The target was a TOBE domain-containing protein from Flammeovirga, and the sequence used may be just one domain of it. Its binding site combined hydrophobic strand residues with serine-rich loops and several acidic side chains.

Target sequence: MNKFKGHITEILGDESILLIKVKINSETLSTLTISSTSSPLSIGQEIQIVFKETEVFMGNELLTDQISIQNQLHGTITKIAWGTVLCRVLLETNIGSISSVITTQSAQRLQLQVGGNAVAFIKTNEIILE

Starting binder, 69 residues: EEYRRVELFKSDDFFFYLSKDGNYLRVERVDGEVLYRINLKNYDPEERRFILKLLLRQLKEHYGRVRII

The two are predicted to dock like this:
């Protein structure tokens, strides 16, 4: 699990379905959430965002303007753990170290290497507020 | 408002209630606490399915075990 602390800067949407903006260091991440009757959200609220390592897509800068995935975090690859089928990639970003799990074939096709630059992509519906 | 109990997900921890017109979903913990009141009126069937997947994820992460039926 990837977990990072920040604060809410914007709450958009209708009474039930919200797009929440969370600032973490110099970055702003967006998450889709359902408004909770028991745990209302407020601008300025300290909050943790959580997302699964298997939901972190890896790409490059050229993809950033060509894909609808809203959360995009630039960074430098610090570690690659090569498995037979699965590959874990650590990316150092402005919010901290992000862990991504992709297929080994995808990591090879992308020619990922330690020290290389990459962009992590996370869909808004794959981020949870805690 | 008239609601009927529905089984959206198999769970021992939550009850799901749908309004008579199908446009409002209420989620309660079994102790009676209302966790969500969701207005679905302006969402089509595919959007509603996406919203239910998001609800399932929030229930699993915050409140207890929920199994997909």
């Amino acid at each position: 699990m990837n977990k990072f602390k920040g604060h809410i800067t914007e709450i958009l949407g209708d009474e039930s379905i919200l797009l929440i903006k969370v600032k973490i260091n110099s970055e702003t991440l967006s998450t889709l959430t359902i408004s909770s009757t028991s745990s209302p959200l407020s601008i300025g609220q300290e909050i943790q965002i959580v997302f699964k390592e298997t939901e972190v897509f890896m790409g490059n800068e050229l993809l950033t303007d060509q894909i609808s995935i809203q959360n995009q975090l630039h960074g430098t690859i610090t570690k690659i753990a090569w498995g037979t089928v699965l590959c874990r990639v650590l990316l150092e970003t402005n919010i901290g170290s992000i862990s991504s799990v992709i297929t080994t074939q995808s990591a090879q096709r992308l020619q990922l290497q330690v020290g290389g630059n990459a962009v992590a992509f996370i869909k808004t519906n794959e981020i949870i507020l805690e | 408002e008239e609601y009927r109990r529905v089984e959206l997900f198999k769970s021992d921890d939550f009850f799901f209630y749908l309004s008579k017109d199908g446009n409002y979903l209420r989620v309660e913990r079994v102790d009676g606490e209302v966790l969500y009141r969701i207005n679905l009126k302006n969402y089509d069937p595919e959007e509603r399915r996406f919203i239910l997947k998001l609800l399932l994820r929030q229930l699993k992460e915050h409140y207890g075990r929920v199994r997909i039926i």

All structures and all gains or losses in binding described here were computed, and none was checked by experiment.

The binder started out using its fourth strand and its helix. The strand made backbone hydrogen bonds to target S16, S36 and T37, while the helix lay across target I17, L32 and I34 and reached toward E126, I128 and E130. Each design was compared with the parent sequence, meaning the best one up to that point.

Design 1 was L54V+H62Y, both in the helix. L54 had packed against target L32, T33 and I34, and H62 had hydrogen-bonded to the backbone of target L129. The predicted effect was negative, and no reliable bound structure emerged. Valine is shorter than leucine and less comfortable in a helix, while tyrosine may have been too long to keep the hydrogen bond.

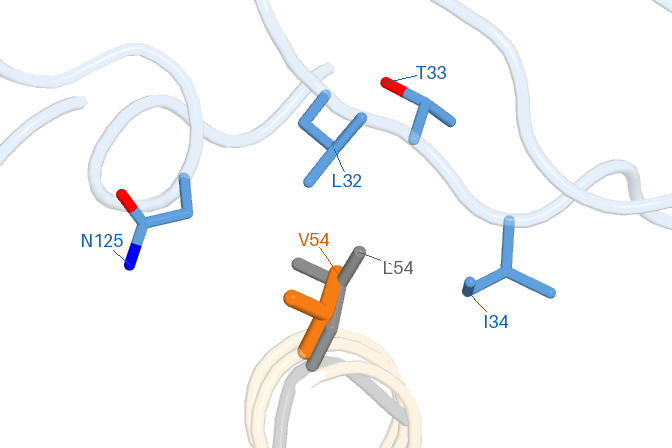
L54V beside target L32, T33, I34 and N125, with the old side chain gray, the new one orange and target residues blue, as in all close-ups. Dashes in these pictures mark polar contacts in a single prediction; some don't hold up in repeat predictions, and the text doesn't count them.

Design 2 combined R37A+I38L+E61D+Y63M. On the strand, R37 had grazed target S16 and T37, and I38 had packed on target I34. On the helix, E61 had rested on target I128, near the like charge of E130, and Y63 had brushed target S36 and S38. The set had a negative predicted effect and could not be placed confidently on the target. Aspartate kept the negative charge with less carbon for packing, but it was only one suspect among four.

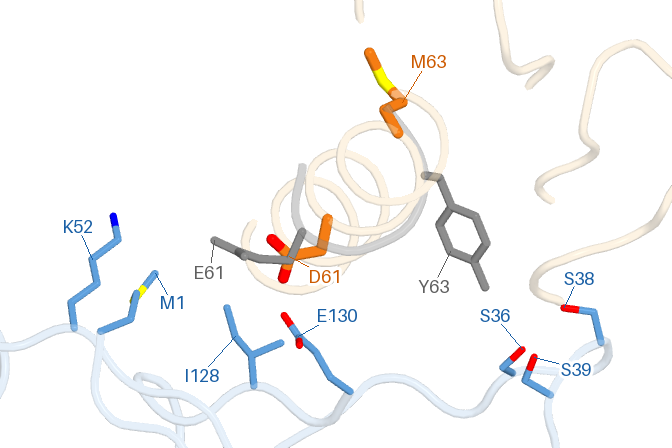
E61D and Y63M with target S36, S38, I128 and E130.

Design 3, Y43K+Q58A, changed a loop tyrosine that had hydrogen-bonded to target D14 and packed on I17, and a helix glutamine that had hydrogen-bonded to target T33 and the I34 backbone while packing on I34. The predicted effect was strongly negative, with no dependable pose. Alanine could not make the glutamine's hydrogen bonds, and lysine, although complementary in charge to D14, offered no ring for packing.

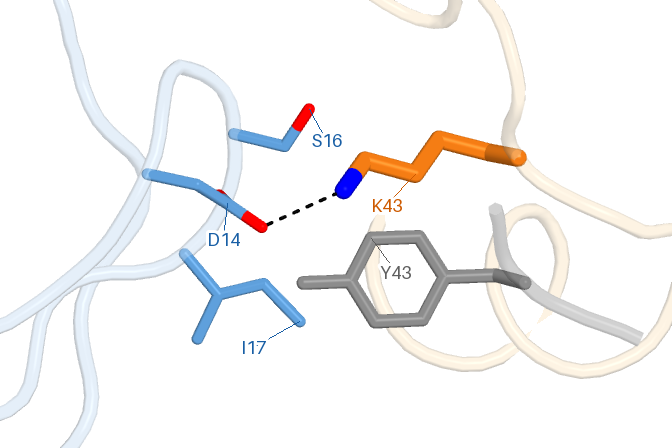
Y43K near target D14, S16 and I17.

Design 4 carried V34A+R37W+Q58E+Y63W. Binder V34, R37 and Y63 had only skimmed the target's loops, whereas Q58 had made its hydrogen bonds to target T33 and I34. In the prediction the effect was negative, and the binding mode was uncertain. Glutamate lacks glutamine's hydrogen-bond donor and adds charge near an acidic site, though two bulky tryptophans could also have interfered.

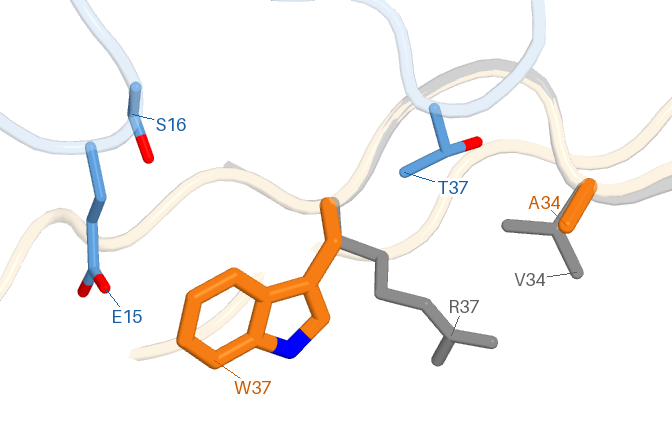
R37W and V34A with target E15, S16 and T37.

In design 5, E33H+L55V, binder E33 had made glancing contact with target S38 from a loop, and L55 had packed on target I34 from the helix. The predicted effect came out negative, without a trustworthy complex. A shorter, beta-branched residue at 55 may have loosened the packing or the helix itself.

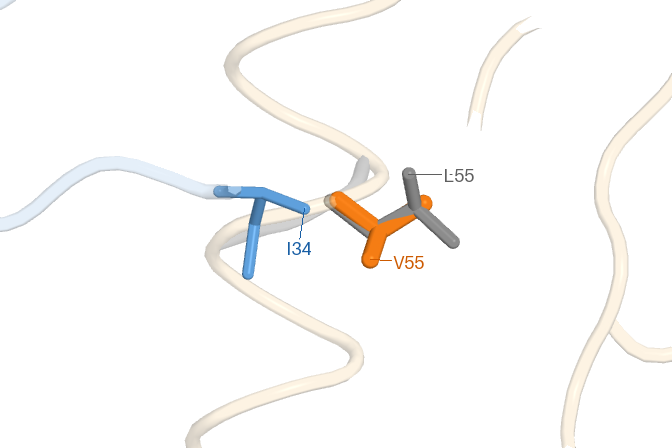
L55V next to target I34.

Design 6 made neighboring helix mutations, R57Q+Q58R. R57 had formed a salt bridge with target E126 and packed on E126 and I128, while Q58 had engaged target T33 and I34. A large negative effect was predicted, and the binder found no convincing position. Moving the arginine along by one residue plausibly broke the salt bridge and crowded the glutamine's spot. Every Q58 replacement had fared poorly, though always alongside other mutations.

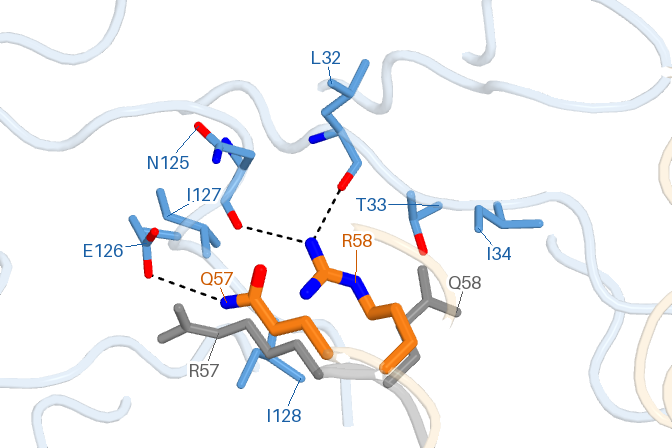
Q58R and R57Q with target T33, I34, E126 and I128.

Design 7 was Y43H+E61L. Y43 had contacted target D14 and I17, and E61 had sat on target I128 close to E130. The pair's predicted effect was negative, leaving no clear pose to inspect. Leucine removed the like charge, so either that was insufficient or the shorter histidine at 43 cost more than was gained.

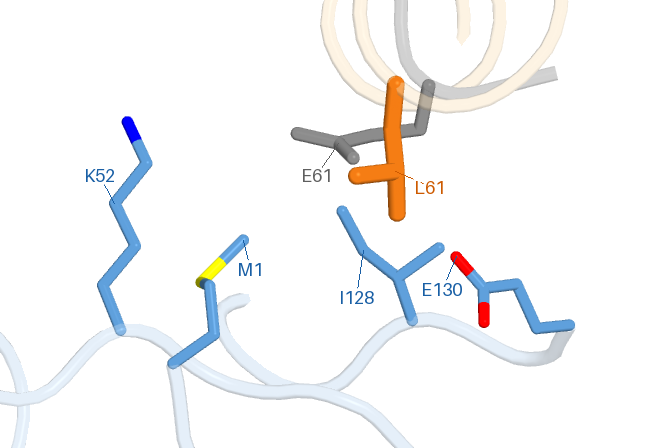
E61L near target K52, I128 and E130.

Design 8 was I51M+E61H. In the helix, I51 had packed only on target I17, and E61 had lain against target I128 near E130. The predicted effect was positive, and this became the parent sequence. M51 reached both target I17 and I34, while H61 packed on target V50, I128 and E130 and hydrogen-bonded to E130. Binder R37 gained a backbone hydrogen bond to target T37, L54 traded target L32 for I17 and N125, and L55 lost target I34. Turning a likely repulsion into a hydrogen bond probably helped, as may methionine's flexible reach, but the two were not tested separately.

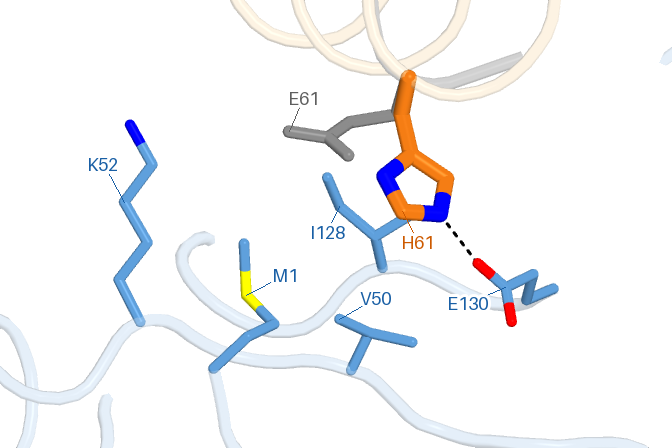
E61H among target V50, I128 and E130.

Design 9, Y36V+R37Y, altered the strand, where Y36 had packed on target I34, S35 and S36 and R37 had made the backbone bond to target T37. Its predicted effect was negative. Both new residues made only marginal contact and that backbone bond disappeared, although L54 regained target L32. Valine was probably too small to cover the surface that the tyrosine ring had covered.

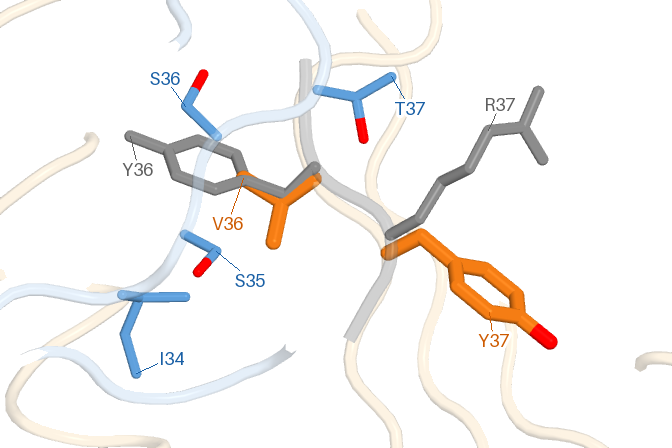
Y36V and R37Y along target I34, S35, S36 and T37.

Design 10 paired I38F+L54I. I38 had packed on target I34, and L54 on target I17, I34 and N125. The calculation pointed to a negative effect. F38 still met I34, and I54 touched target L32, T33, I34 and N125 but not I17. Elsewhere, R37 lost its backbone bond and M51 lost target I34. The larger ring at 38 may have pushed its neighbors out of place.

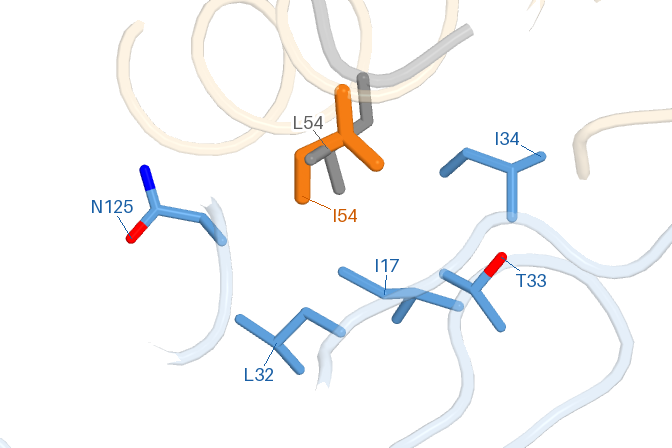
L54I with target I17, L32, T33, I34 and N125.

Design 11, Y36M+L54V, replaced the strand tyrosine lying on target I34, S35 and S36 and the helix leucine lying on target I17, I34 and N125. Here the predicted effect was sharply negative, and no credible complex formed. Both mutations trimmed side chains around I34, which likely left it poorly covered, consistent with designs 1 and 9.

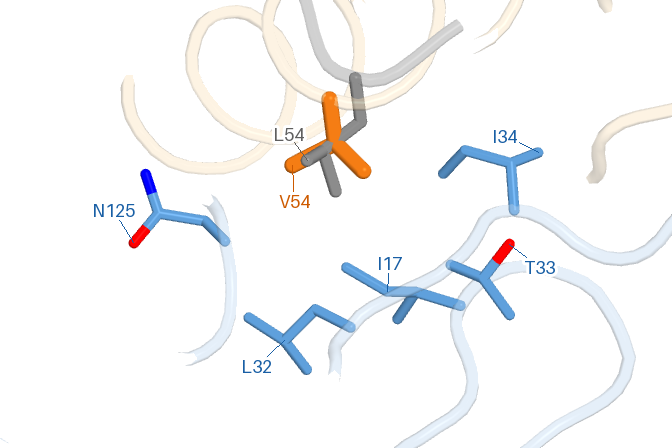
L54V facing target I17, L32, I34 and N125.

Design 12 was L35V+I38F+Y43M+R57Y. Binder L35 had made backbone bonds with target S36 and T37, I38 had packed on target I34, Y43 had contacted target D14 and I17, and R57 had bonded to target E126 and the N125 backbone. The predicted effect was very negative, with the pose unresolved. The tyrosine hydroxyl at 43 and the charge at 57 were both gone and the bulky F38 was back, so several losses may have added up.

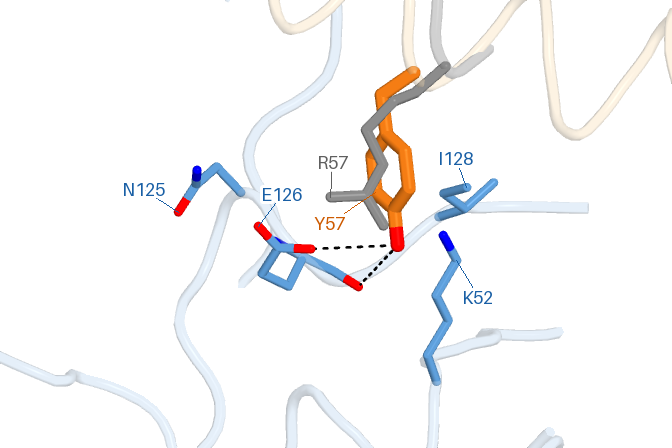
R57Y beside target N125, E126 and I128.

In design 13, I38E+H61Y, the old residues had contacted target I34 and target V50, I128 and E130, respectively. A strongly negative effect was predicted, and the model gave no reliable arrangement. Placing a carboxylate against hydrophobic I34 was probably costly, and tyrosine may have overshot the geometry that let histidine bond to E130.

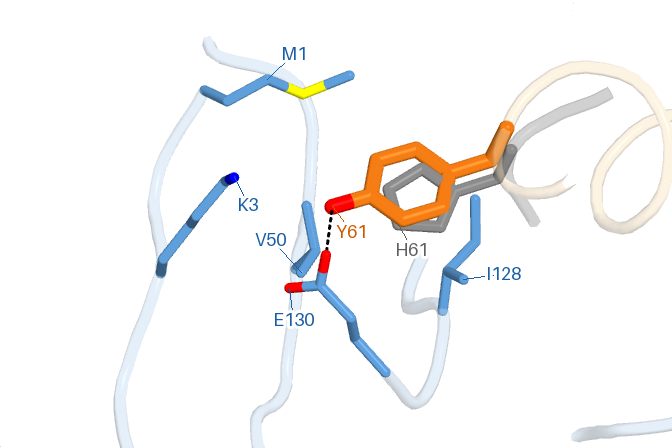
H61Y near target V50, I128 and E130.

Design 14 was N39Q+F50T. On the strand, N39 had packed against and hydrogen-bonded to target E15, with a backbone bond to S16. On the helix, F50 had packed on target L32 and N125. Together the mutations had a negative predicted effect. Q39 kept only the backbone bond, T50 made no lasting contact, and L54 lost target I17. Glutamine seemed too long for the E15 interaction and threonine too small to replace the ring.

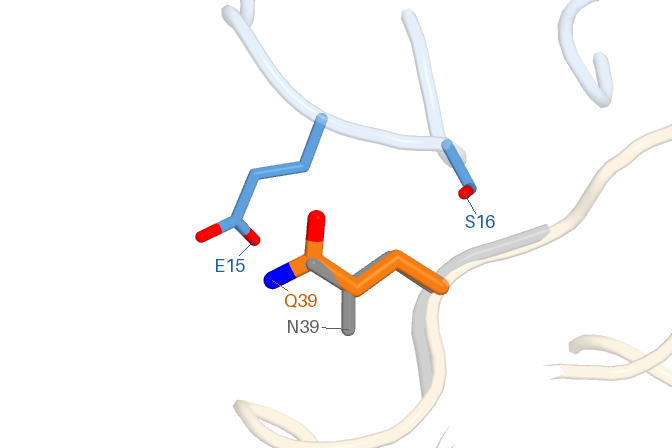
N39Q with target E15 and S16.

Design 15, R37V+R57M, removed two arginines. R37 had made its backbone bond to target T37, and R57 had engaged target E126 and the N125 backbone. The predicted effect was essentially neutral, so the parent sequence stayed. V37 kept the backbone bond, M57 packed on target I128, and Y63 gained a hydrogen bond to target S38. The salt bridge was apparently replaceable here, perhaps because the new contacts compensated.

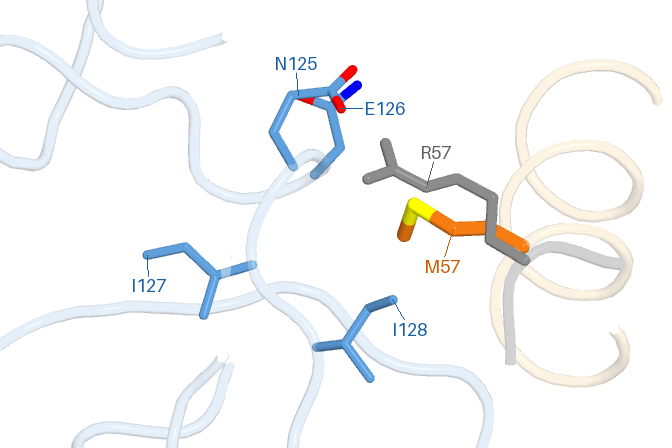
R57M among target N125, E126 and I128.

Design 16 was E1R+I38L. Binder E1 had no persistent target contact, and I38 had packed on target I34. The predicted effect was positive, making this the new parent sequence. L38 packed on both target S16 and I34, L55 regained target I34, and Y43 lost target I17. Leucine's shape may have fitted better, which suggests that it was not the problem in design 2. R1 stayed off the interface, but a more positive charge could also have helped against this acidic site.

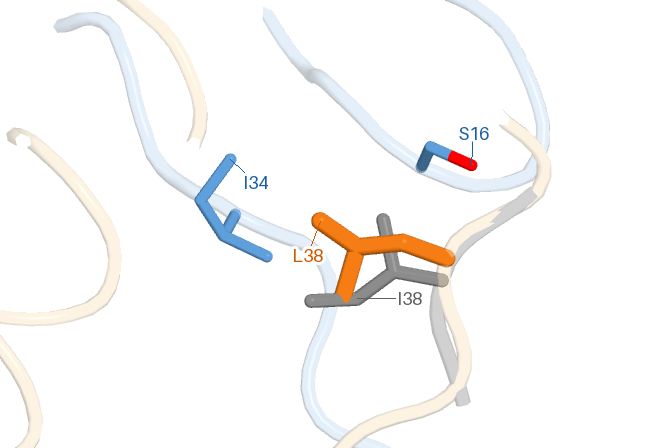
I38L with target S16 and I34.

Design 17 combined R4Y+F14L+L54I+R57K. Binder R4 and F14, on the first two strands, had no stable target contacts. L54 had packed on target I34 and N125, and R57 had packed on and salt-bridged to target E126 while bonding to the N125 and E126 backbones. A positive effect was predicted, and all four mutations were kept. I54 added target L32, K57 retained just the salt bridge, and Y4 and L14 remained out of contact. The extra packing may have helped, but L54I had also been in design 10, so its value may depend on its neighbors, and the contacts did not fully explain the gain.

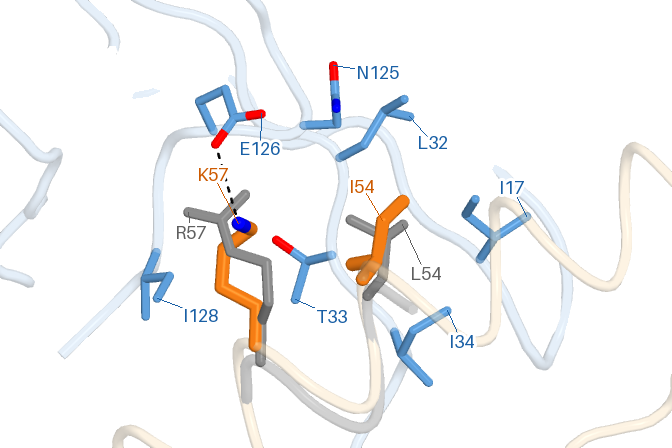
L54I and R57K with target L32, I34, N125 and E126.

Design 17 was the best overall, with a confidently modeled interface and a large positive predicted effect relative to the start. It carried E1R+R4Y+F14L+I38L+I51M+L54I+R57K+E61H.

Final sequence: REYYRVELFKSDDLFFYLSKDGNYLRVERVDGEVLYRLNLKNYDPEERRFMLKILLKQLKHHYGRVRII

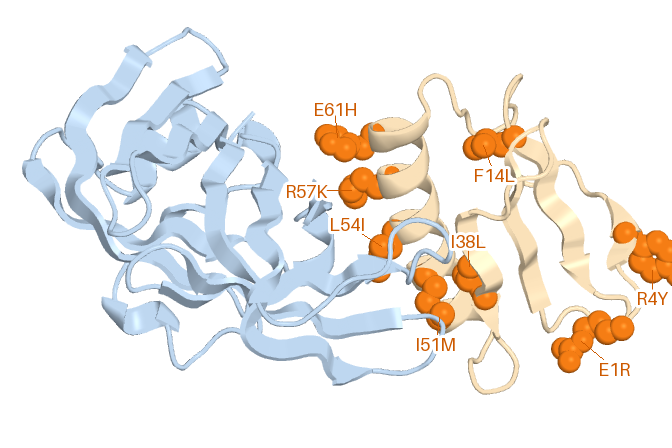
The whole final complex, with the target pale blue, the binder pale orange and side chains that differ from the start as orange spheres.

Although mutations were always tested in groups, the predictions favored a binder that surrounded target I34 and its hydrophobic neighbors with well-fitted side chains: aromatics at binder 36 and 50, leucine at 38 and 55, methionine at 51, and isoleucine or leucine at 54. Around that patch they favored backbone bonds from binder L35 to target S36 and T37, plus N39 for target E15, Y43 for D14, Q58 for the I34 backbone, H61 for E130 and H62 for the L129 backbone. Binder position 57 suited a positive charge facing target E126, with methionine also tolerated. The choices to avoid, going by the predictions, were valine at binder 36, 54 or 55, a small residue at 50, phenylalanine or glutamate at 38, an acid or tyrosine at 61, and replacing Y43 or Q58.